Substitutions in a minibinder against a VOC domain-containing protein

The target was a VOC domain-containing protein from Sphingomonadales.

Target sequence: MAALLAGNSVDVGIVTNNEDAMIGFYCGILGLSLAGEATLPNGARIRRIACGQSVLRLYIPPSPVQPRPDEHWSAVAGLRYCAMRIDNLATVVDDCRREGVTIVQDVVEPRAGVSAALIADPDGNVIELMQVGNGKQQAE

Starting binder sequence: QHKTIDEIFMEFFLELLEEILEMYESGKINKDEWIEKQRKAYRLMYAFSKGNFKAMMRLMAEFQ

Here is the predicted structure of the unmutated complex.
């Protein structure tokens, strides 16, 4: 029996020792909204960050865990990055650069009509910012 | 009284968010202003986490 999906999205879980920095990045720099919090029986906490129909779930362990090894995202197998489609790529990347966000790869156009950049959150997780077409500039 | 700089800042940050919420709930600022001020507070938190003193000074000045 195949899974019967009740929704149109996949959520992503991120384990972090750096709750405040991570919230600052996703909610301050990227401007995403906090969408809830939970405390689990073992004392771990989850902070939910809305990203369209998906949720980034920050899992804060009850005690600090071993940080992820500092390796290039494509050098180790596994879930390595998340992608967000946005309509103001150039503006967001310029803001990220101004605010000291790590730019893993500056804006490139891998194929006609698609632009993308790679940035890193405070834990070094790679976020692909992708734009299809010309996006919605701060248009009039 | 042996608080680290990080602990002092996080207490300040929490108080800032509470103040911004009180401004909204009391009607001193509207919803759009509340969202904008919250985002600036989160940007300040990020600047502090990176040790970005220039951004911290700029962002603190913008709260006037």
């Amino acid at each position: 029996m195949a899974a019967l999906l009740a929704g149109n999205s996949v959520d992503v879980g991120i384990v972090t020792n750096n709750e405040d920095a991570m919230i600052g990045f996703y909610c301050g720099i990227l401007g995403l909204s906090l969408a809830g919090e939970a405390t689990l029986p073992n004392g771990a906490r989850i902070r939910r960050i809305a990203c369209g129909q998906s949720v980034l779930r920050l899992y804060i362990p009850p005690s600090p865990v071993q940080p992820r090894p500092d390796e290039h995202w494509s050098a180790v197998a596994g879930l390595r990055y998340c992608a967000m489609r946005i309509d103001n790529l150039a503006t967001v990347v310029d803001d990220c650069r101004r605010e000291g966000v790590t730019i893993v790869q500056d804006v490139v156009e891998p194929r006609a009509g698609v632009s993308a950049a790679l940035i890193a959150d405070p834990d070094g997780n790679v976020i692909e910012l992708m734009q299809v077409g010309n996006g919605k500039q701060q248009a009039e | 009284q042996h608080k680290t700089i990080d602990e002092i800042f996080m207490e300040f940050f929490l108080e800032l968010l509470e103040e911004i919420l009180e401004m909204y709930e009391s009607g001193k600022i509207n919803k759009d202003e509340w969202i904008e001020k919250q985002r600036k507070a989160y940007r300040l938190m990020y600047a502090f986490s990176k040790g970005n003193f220039k951004a911290m000074m700029r962002l603190m000045a913008e709260f006037q």

Nothing here was measured experimentally; all structures and binding effects are computational predictions.

Mutant 1 carried Glu36→Tyr and Arg43→Met, both in binder helix 2, and was flagged as probably tighter than the starting design, the initial reference. Arg43 had rested against target Gly28, Ile29 and Glu99 and formed salt bridges with Asp95 and Glu99, but it also lay near the target's positively charged Arg98. Met43 kept the packing without the charge, while Tyr36 only grazed target Glu140. A neutral, flexible side chain may have suited this partly nonpolar patch better, although neither substitution was tested alone. Both were carried forward in the new reference.

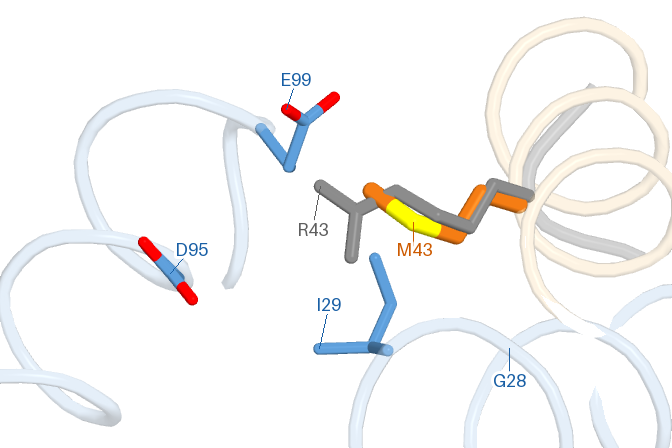
Binder Arg43→Met beside target Gly28, Ile29, Asp95 and Glu99, with the old side chain in gray, the new one in orange and target residues in blue. Dashes in these pictures mark polar contacts in a single prediction; the text counts only contacts that most of the models share.

Mutant 2, Met10→Leu in helix 1 with Leu59→Trp in helix 3, was annotated as sharply lowering predicted affinity. Met10 had leaned on target Asp20, which the shorter, branched leucine hardly reached. Trp59 turned a marginal contact with target Glu99 into packing and a hydrogen bond. That gain may have been outweighed by the loss at position 10, or the bulky indole may have carried a cost of its own. The reference was unchanged.

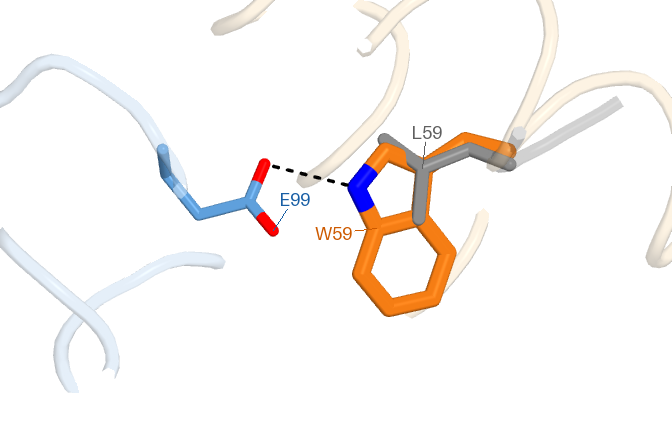
Binder Leu59→Trp beside target Glu99.

Mutant 3 combined Met43→Ser with Ala55→Glu in helix 3. Computationally, it bound much less favorably than the reference and was dropped. Met43 had covered target Gly28, Ile29 and Glu99, and Ala55 had just reached Glu99. The mutant could not be placed reliably, so its contacts were unknown. Serine was plausibly too small to replace methionine, and the new glutamate may have been repelled by target Glu99.

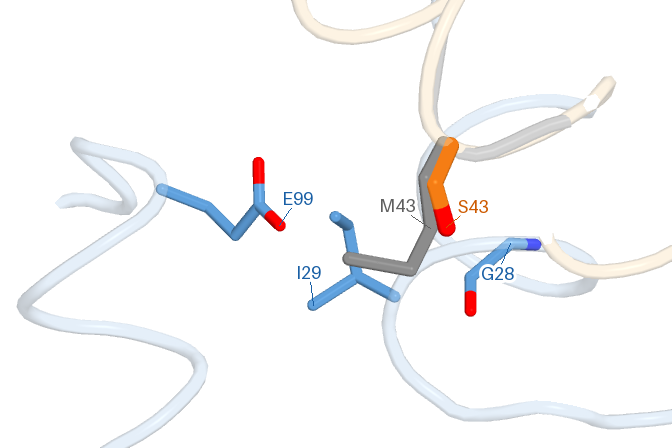
Binder Met43→Ser with target Gly28, Ile29 and Glu99.

When Tyr42→Phe and Tyr46→Glu were modeled in helix 2 as mutant 4, the complex was greatly destabilized, and the reference stood. Tyr42 had lain against target Ile23, Cys27 and Leu34, and Tyr46 against target Gly24, Phe25, Ile29, Val101 and Pro122. No trustworthy binding arrangement emerged for the mutant. Position 42 lost only a hydroxyl, so the likelier cause was the exchange of an aromatic ring for a carboxylate in the nonpolar surroundings of position 46.

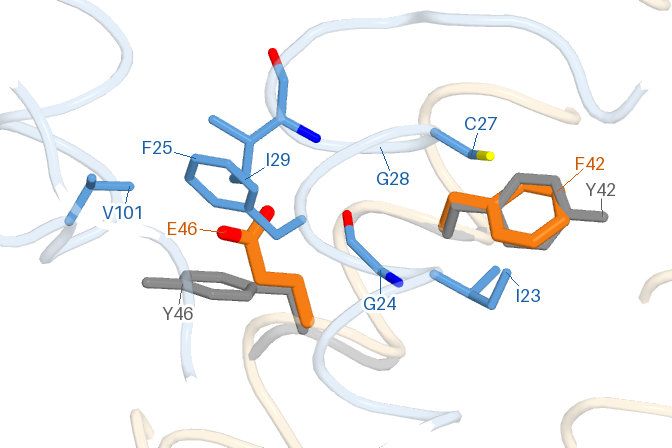
Binder Tyr46→Glu and Tyr42→Phe, overlaid on the reference pose, with target Ile23, Gly24, Phe25, Cys27, Gly28, Ile29 and Val101.

Mutant 5, Met43→Lys with Tyr46→Lys, was flagged as probably far looser than the reference and was set aside. The original residues, about a helical turn apart, had together covered target Ile29 and the surface from Phe25 to Glu99. With the lysines, the binder's position became uncertain. Lysine has a long aliphatic stem, but burying its charged tip is costly, which may have disfavored it at either site.

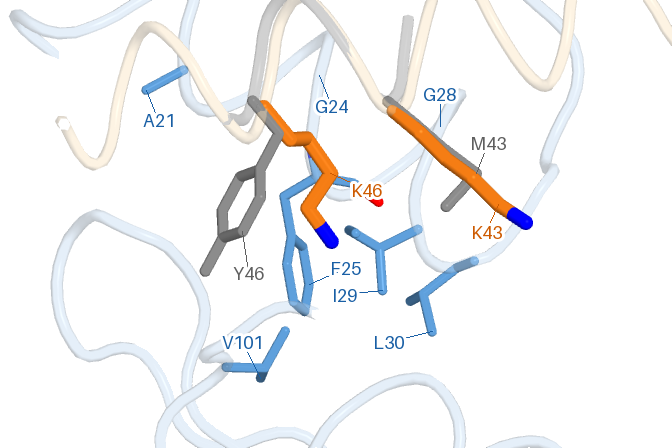
Binder Tyr46→Lys and Met43→Lys, overlaid on the reference pose, with target Ala21, Gly24, Phe25, Gly28, Ile29, Leu30 and Val101.

Mutant 6 paired Met43→Phe with Arg58→Glu in helix 3 and was annotated as strongly affinity-lowering in the prediction. Arg58 had formed a salt bridge with target Glu99 despite lying near target Arg98. No dependable new contacts could be assigned. The charge reversal could have turned attraction to Glu99 into repulsion, and a rigid phenyl ring may have fitted poorly where methionine had met target Gly28 and Ile29. Neither substitution was kept.

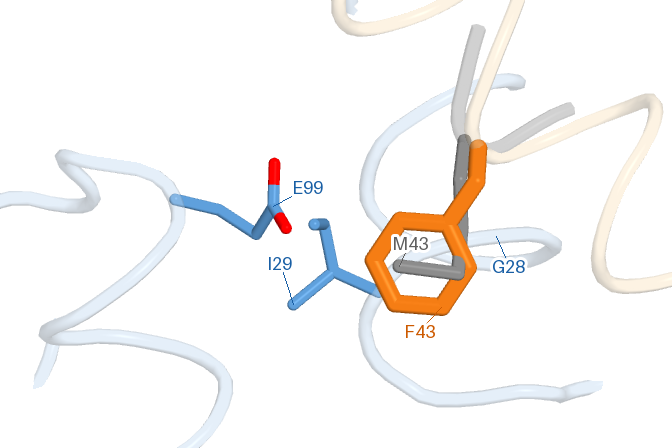
Binder Met43→Phe with target Gly28, Ile29 and Glu99.

Mutant 7 carried only Phe13→Tyr, in helix 1. Computationally, it bound more favorably than the reference. Neither ring made a persistent contact with the target. Elsewhere, binder Asn52 gained a hydrogen bond to the backbone of target Glu99, and binder Tyr42 lost its contact with target Leu34. The added hydroxyl may have shifted how the binder sat, but local contacts did not explain the gain. This mutant became the reference.

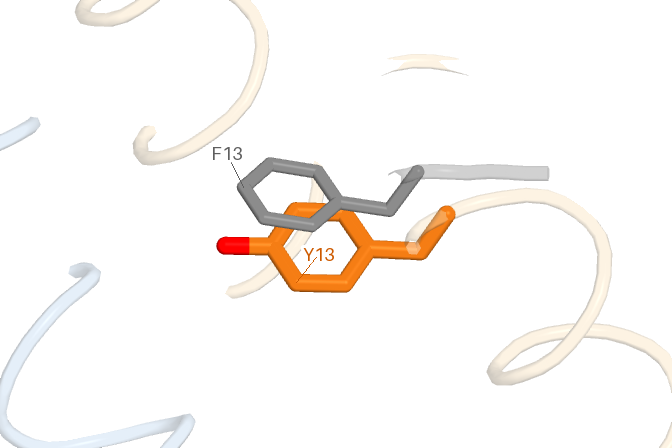
Binder Phe13→Tyr, with no target residue near enough to be drawn.

When Ala55→Ile and Arg58→Trp were modeled as mutant 8, the complex was severely destabilized. Ile55 made fuller contact with target Glu99 than alanine had, but Trp58 gave up the salt bridge to that residue and found no lasting partner. Binder Met43 also lost target Ile29, and the hydrogen bond from binder Asn52 disappeared. Added hydrophobic bulk in helix 3 apparently could not make up for these losses. The reference remained mutant 7.

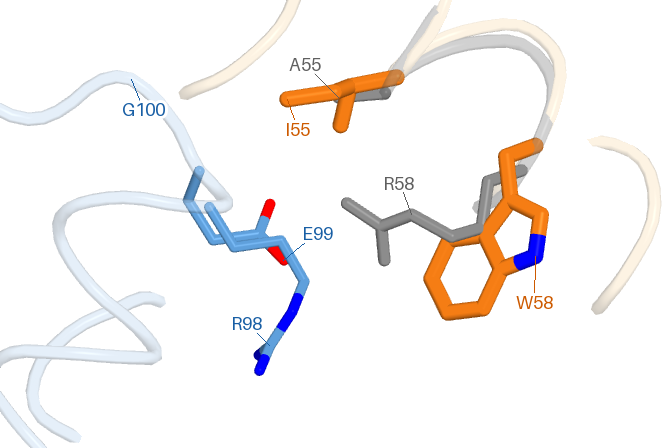
Binder Ala55→Ile and Arg58→Trp with target Arg98, Glu99 and Gly100.

Mutant 9, Leu14→Tyr in helix 1 with Phe53→Lys in helix 3, was flagged as probably tighter than the reference. Leu14 had not engaged the target consistently, whereas Tyr14 lay against target Asp20 and hydrogen-bonded to it. Tyrosine offers both extra reach and a hydroxyl suited to an acidic partner. Position 53 stayed out of the interface, which made Tyr14 the more visible explanation, though its effect was not isolated. Both substitutions passed into the new reference.

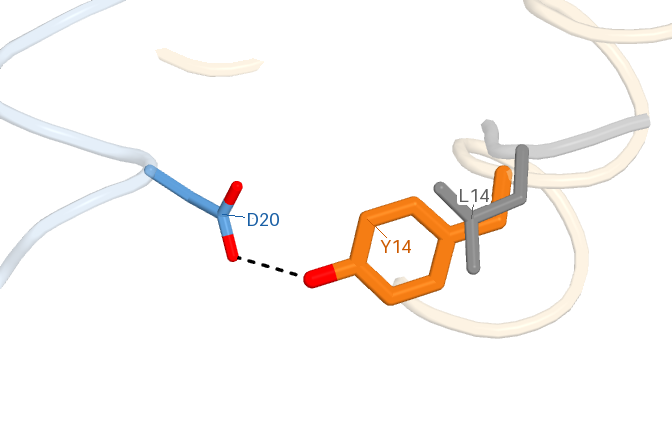
Binder Leu14→Tyr beside target Asp20.

Mutant 10, Met10→Lys with Met45→Tyr in helix 2, was annotated as roughly preserving predicted affinity. Both methionines had rested on target Asp20. Lys10 now formed a salt bridge with it, Tyr45 covered it along with target Ala21, and binder Tyr13 also settled against it. The added contacts brought no clear benefit, perhaps because stripping water from charged groups offset their attraction. Mutant 9 stayed the reference.

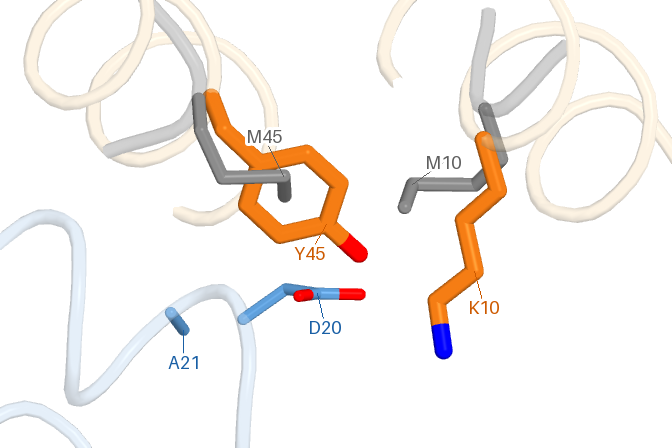
Binder Met45→Tyr and Met10→Lys with target Asp20 and Ala21.

Mutant 11 carried Tyr46→Met alone. Computationally, it bound far less favorably than the reference and was discarded. The tyrosine had fitted against target Gly24, Phe25, Ile29, Val101 and Pro122, and without it the binder had no well-defined placement. Hydrophobic character alone therefore seemed insufficient here, and the patch probably depended on the particular shape and chemistry of tyrosine.

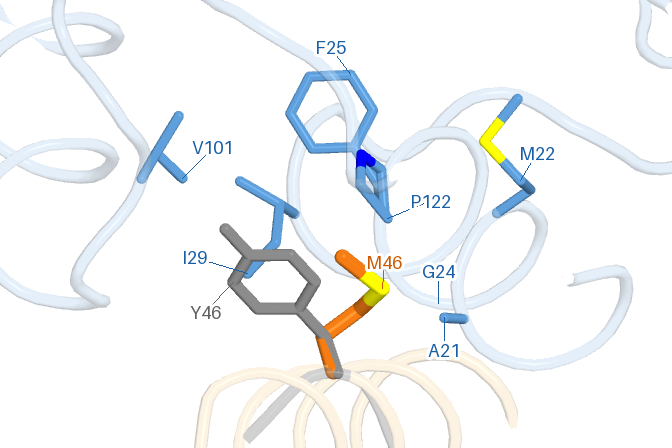
Binder Tyr46→Met, overlaid on the reference pose, with target Ala21, Met22, Gly24, Phe25, Ile29, Val101 and Pro122.

When Tyr13→Val and Tyr14→Arg were modeled as mutant 12, the complex was destabilized, leaving the reference in place. Val13 lost the faint contact that tyrosine had made with target Asp20. Arg14 formed a salt bridge with Asp20 in place of the ring packing and hydrogen bond. A flexible ion pair may have been worth less than those contacts, or the loss may have come from removing Tyr13, which had helped on its own in mutant 7.

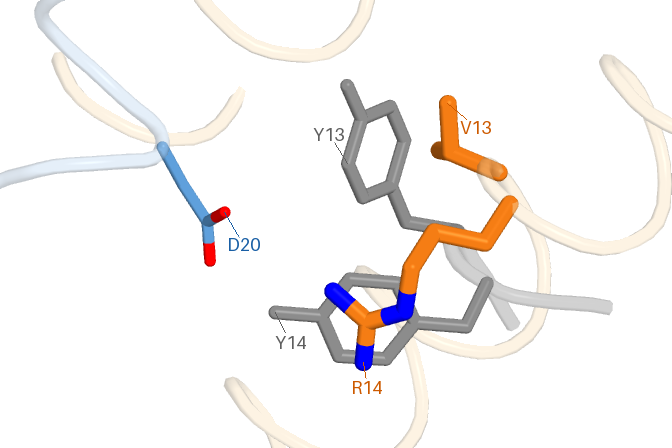
Binder Tyr14→Arg and Tyr13→Val with target Asp20.

Mutant 13, Tyr46→Asn, was flagged as probably much looser than the reference and was not retained. The tyrosine's contacts around target Phe25, Ile29 and Pro122 gave way to an arrangement too uncertain to interpret. A short, polar amide presumably could neither span this nonpolar surface nor shield it from water.

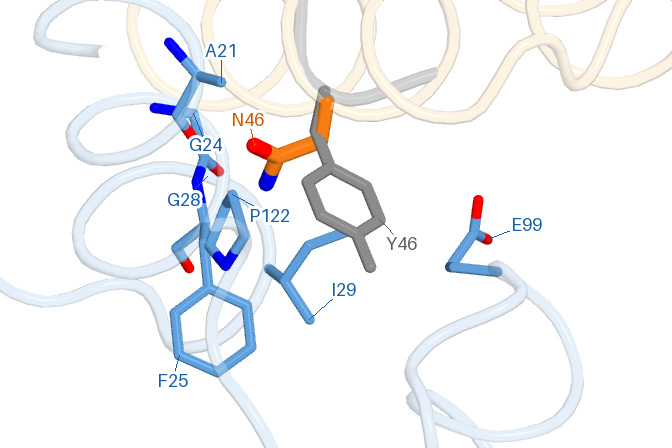
Binder Tyr46→Asn, overlaid on the reference pose, with target Ala21, Gly24, Phe25, Gly28, Ile29, Glu99 and Pro122.

Mutant 14, Glu19→Lys in helix 1, was annotated as leaving predicted affinity about the same. Neither side chain held a contact with the target, which probably explained why even a charge reversal mattered so little. The reference kept Glu19.

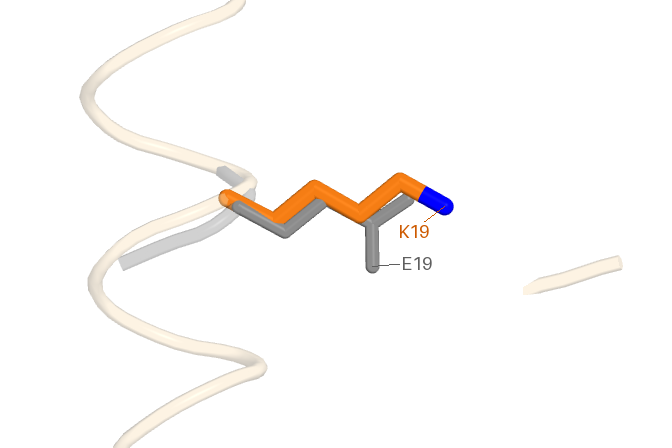
Binder Glu19→Lys, with no target residue near enough to be drawn.

Mutant 15 combined Tyr46→Trp and Arg58→Leu. Computationally, it bound very unfavorably compared with the reference and was dropped. Trp46 reached the same target residues as tyrosine and added a hydrogen bond to the backbone of target Glu99. However, Leu58 lost the salt bridge and made no stable contact, and binder Met43 came away from target Ile29 and Glu99. The larger ring may have displaced its neighbor, or the missing arginine may have loosened this side of the interface; the mutant did not separate the two.

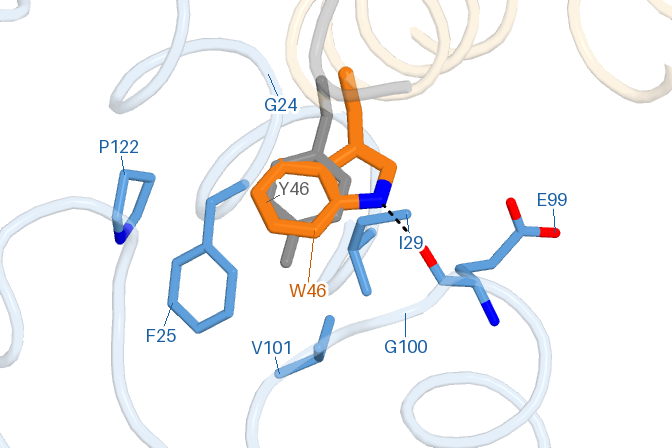
Binder Tyr46→Trp with target Gly24, Phe25, Ile29, Glu99, Gly100, Val101 and Pro122.

When Tyr14→Asn and Ser49→Leu were modeled as mutant 16, the complex was destabilized. Ser49, in helix 2, had only brushed target Ala21, while Leu49 pressed against both Ala21 and Asp20. The short Asn14 no longer reached Asp20, and binder Met10 lost its contact there too. A nonpolar leucine beside the carboxylate seemed a poor trade for these interactions, especially the hydrogen bond. The reference was retained.

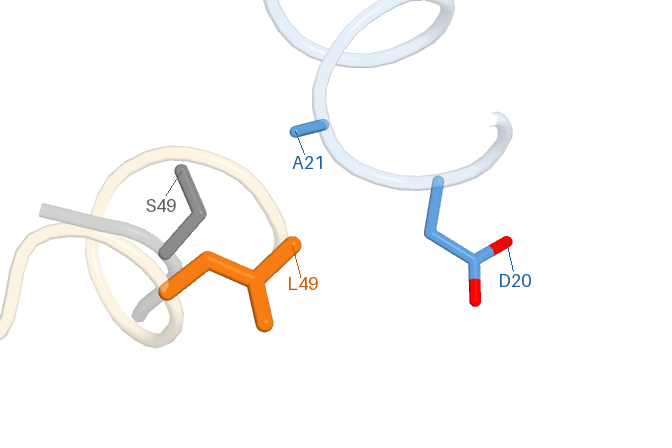
Binder Ser49→Leu with target Asp20 and Ala21.

Mutant 17, Asn52→Tyr in the loop between helices 2 and 3 together with Ala55→Glu, was flagged as probably looser than the reference. In that reference, Asn52 only skimmed target Arg98, Glu99 and Gly100. Tyr52 lay against Glu99 and Gly100 and hydrogen-bonded to the Gly100 backbone, but binder Lys50 lost its own bond to that backbone. Glu55 kept alanine's light contact with target Glu99 and also grazed Arg98. One hydrogen bond had in effect replaced another, and an acid near Glu99 may have added a penalty. Neither substitution was carried forward.

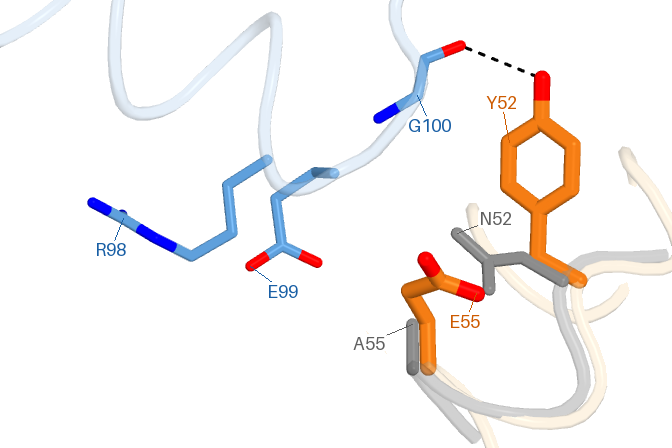
Binder Asn52→Tyr and Ala55→Glu with target Arg98, Glu99 and Gly100.

Mutant 18, Met43→Glu, was annotated as lowering predicted affinity and was not kept. Glutamate still met target Gly28 but lost methionine's contacts with Ile29 and Glu99. Its carboxylate was probably a poor match for both the nonpolar isoleucine and the like-charged glutamate.

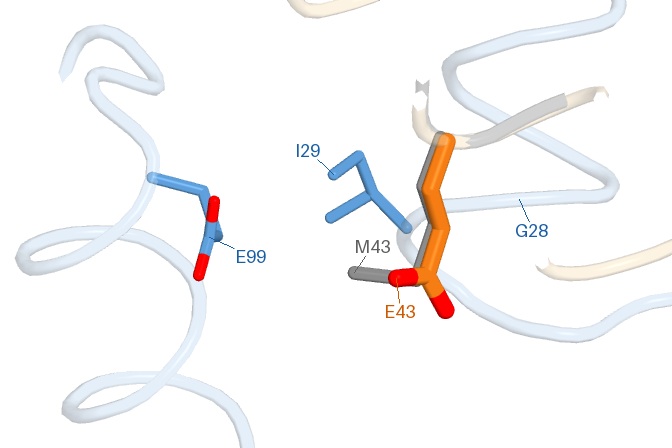
Binder Met43→Glu with target Gly28, Ile29 and Glu99.

The best design overall was mutant 9, which carried Phe13→Tyr, Leu14→Tyr, Glu36→Tyr, Arg43→Met and Phe53→Lys. It was predicted to bind far better than the starting design, and its interface was modeled with confidence.

Final binder sequence: QHKTIDEIFMEFYYELLEEILEMYESGKINKDEWIYKQRKAYMLMYAFSKGNKKAMMRLMAEFQ

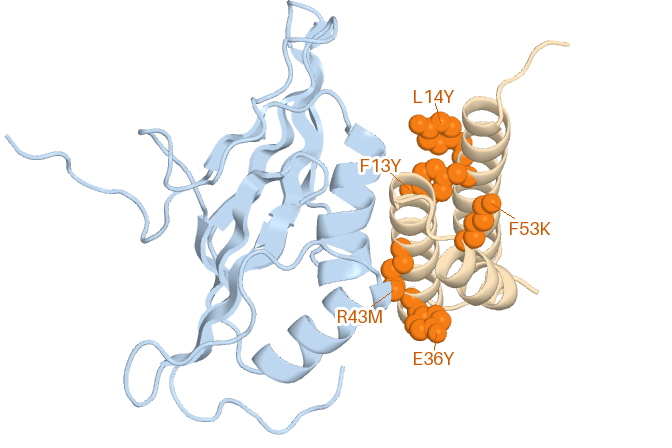
The whole final complex, with the target in pale blue, the binder in pale orange and the side chains that differ from the start as orange spheres.

Taken together, the predictions favored uncharged side chains from binder helix 2 over the target's nonpolar patch. Tyr46, against target Gly24, Phe25, Ile29, Val101 and Pro122, was the clearest requirement: methionine or asparagine alone caused a large predicted loss, and of the replacements tried only tryptophan, in a much poorer double mutant, kept a defined placement. At position 43, flexible, neutral methionine was favored over target Gly28, Ile29 and Glu99. Glutamate was worse there, and serine, lysine and phenylalanine each appeared in much poorer pairs. Binder Tyr42 extended this surface to target Ile23 and Cys27. Binder Arg39 hydrogen-bonded to the target backbone at Gly28 and Ile29, and binder Lys50 at Gly100, though neither was varied.

On either side, the predictions favored partners for the target's acidic residues. Target Asp20 was best served by the ring and hydroxyl of binder Tyr14, alongside Met10 and Met45, while mutants with salt bridges to it brought no gain. Binder Tyr13 helped, apparently indirectly. Target Glu99 paired with the positive charge of binder Arg58, and every mutant lacking that arginine fared far worse, although each also carried another substitution. The predictions thus argued against small or charged residues at position 46, acids facing target Glu99, and bulky additions made at the expense of existing contacts.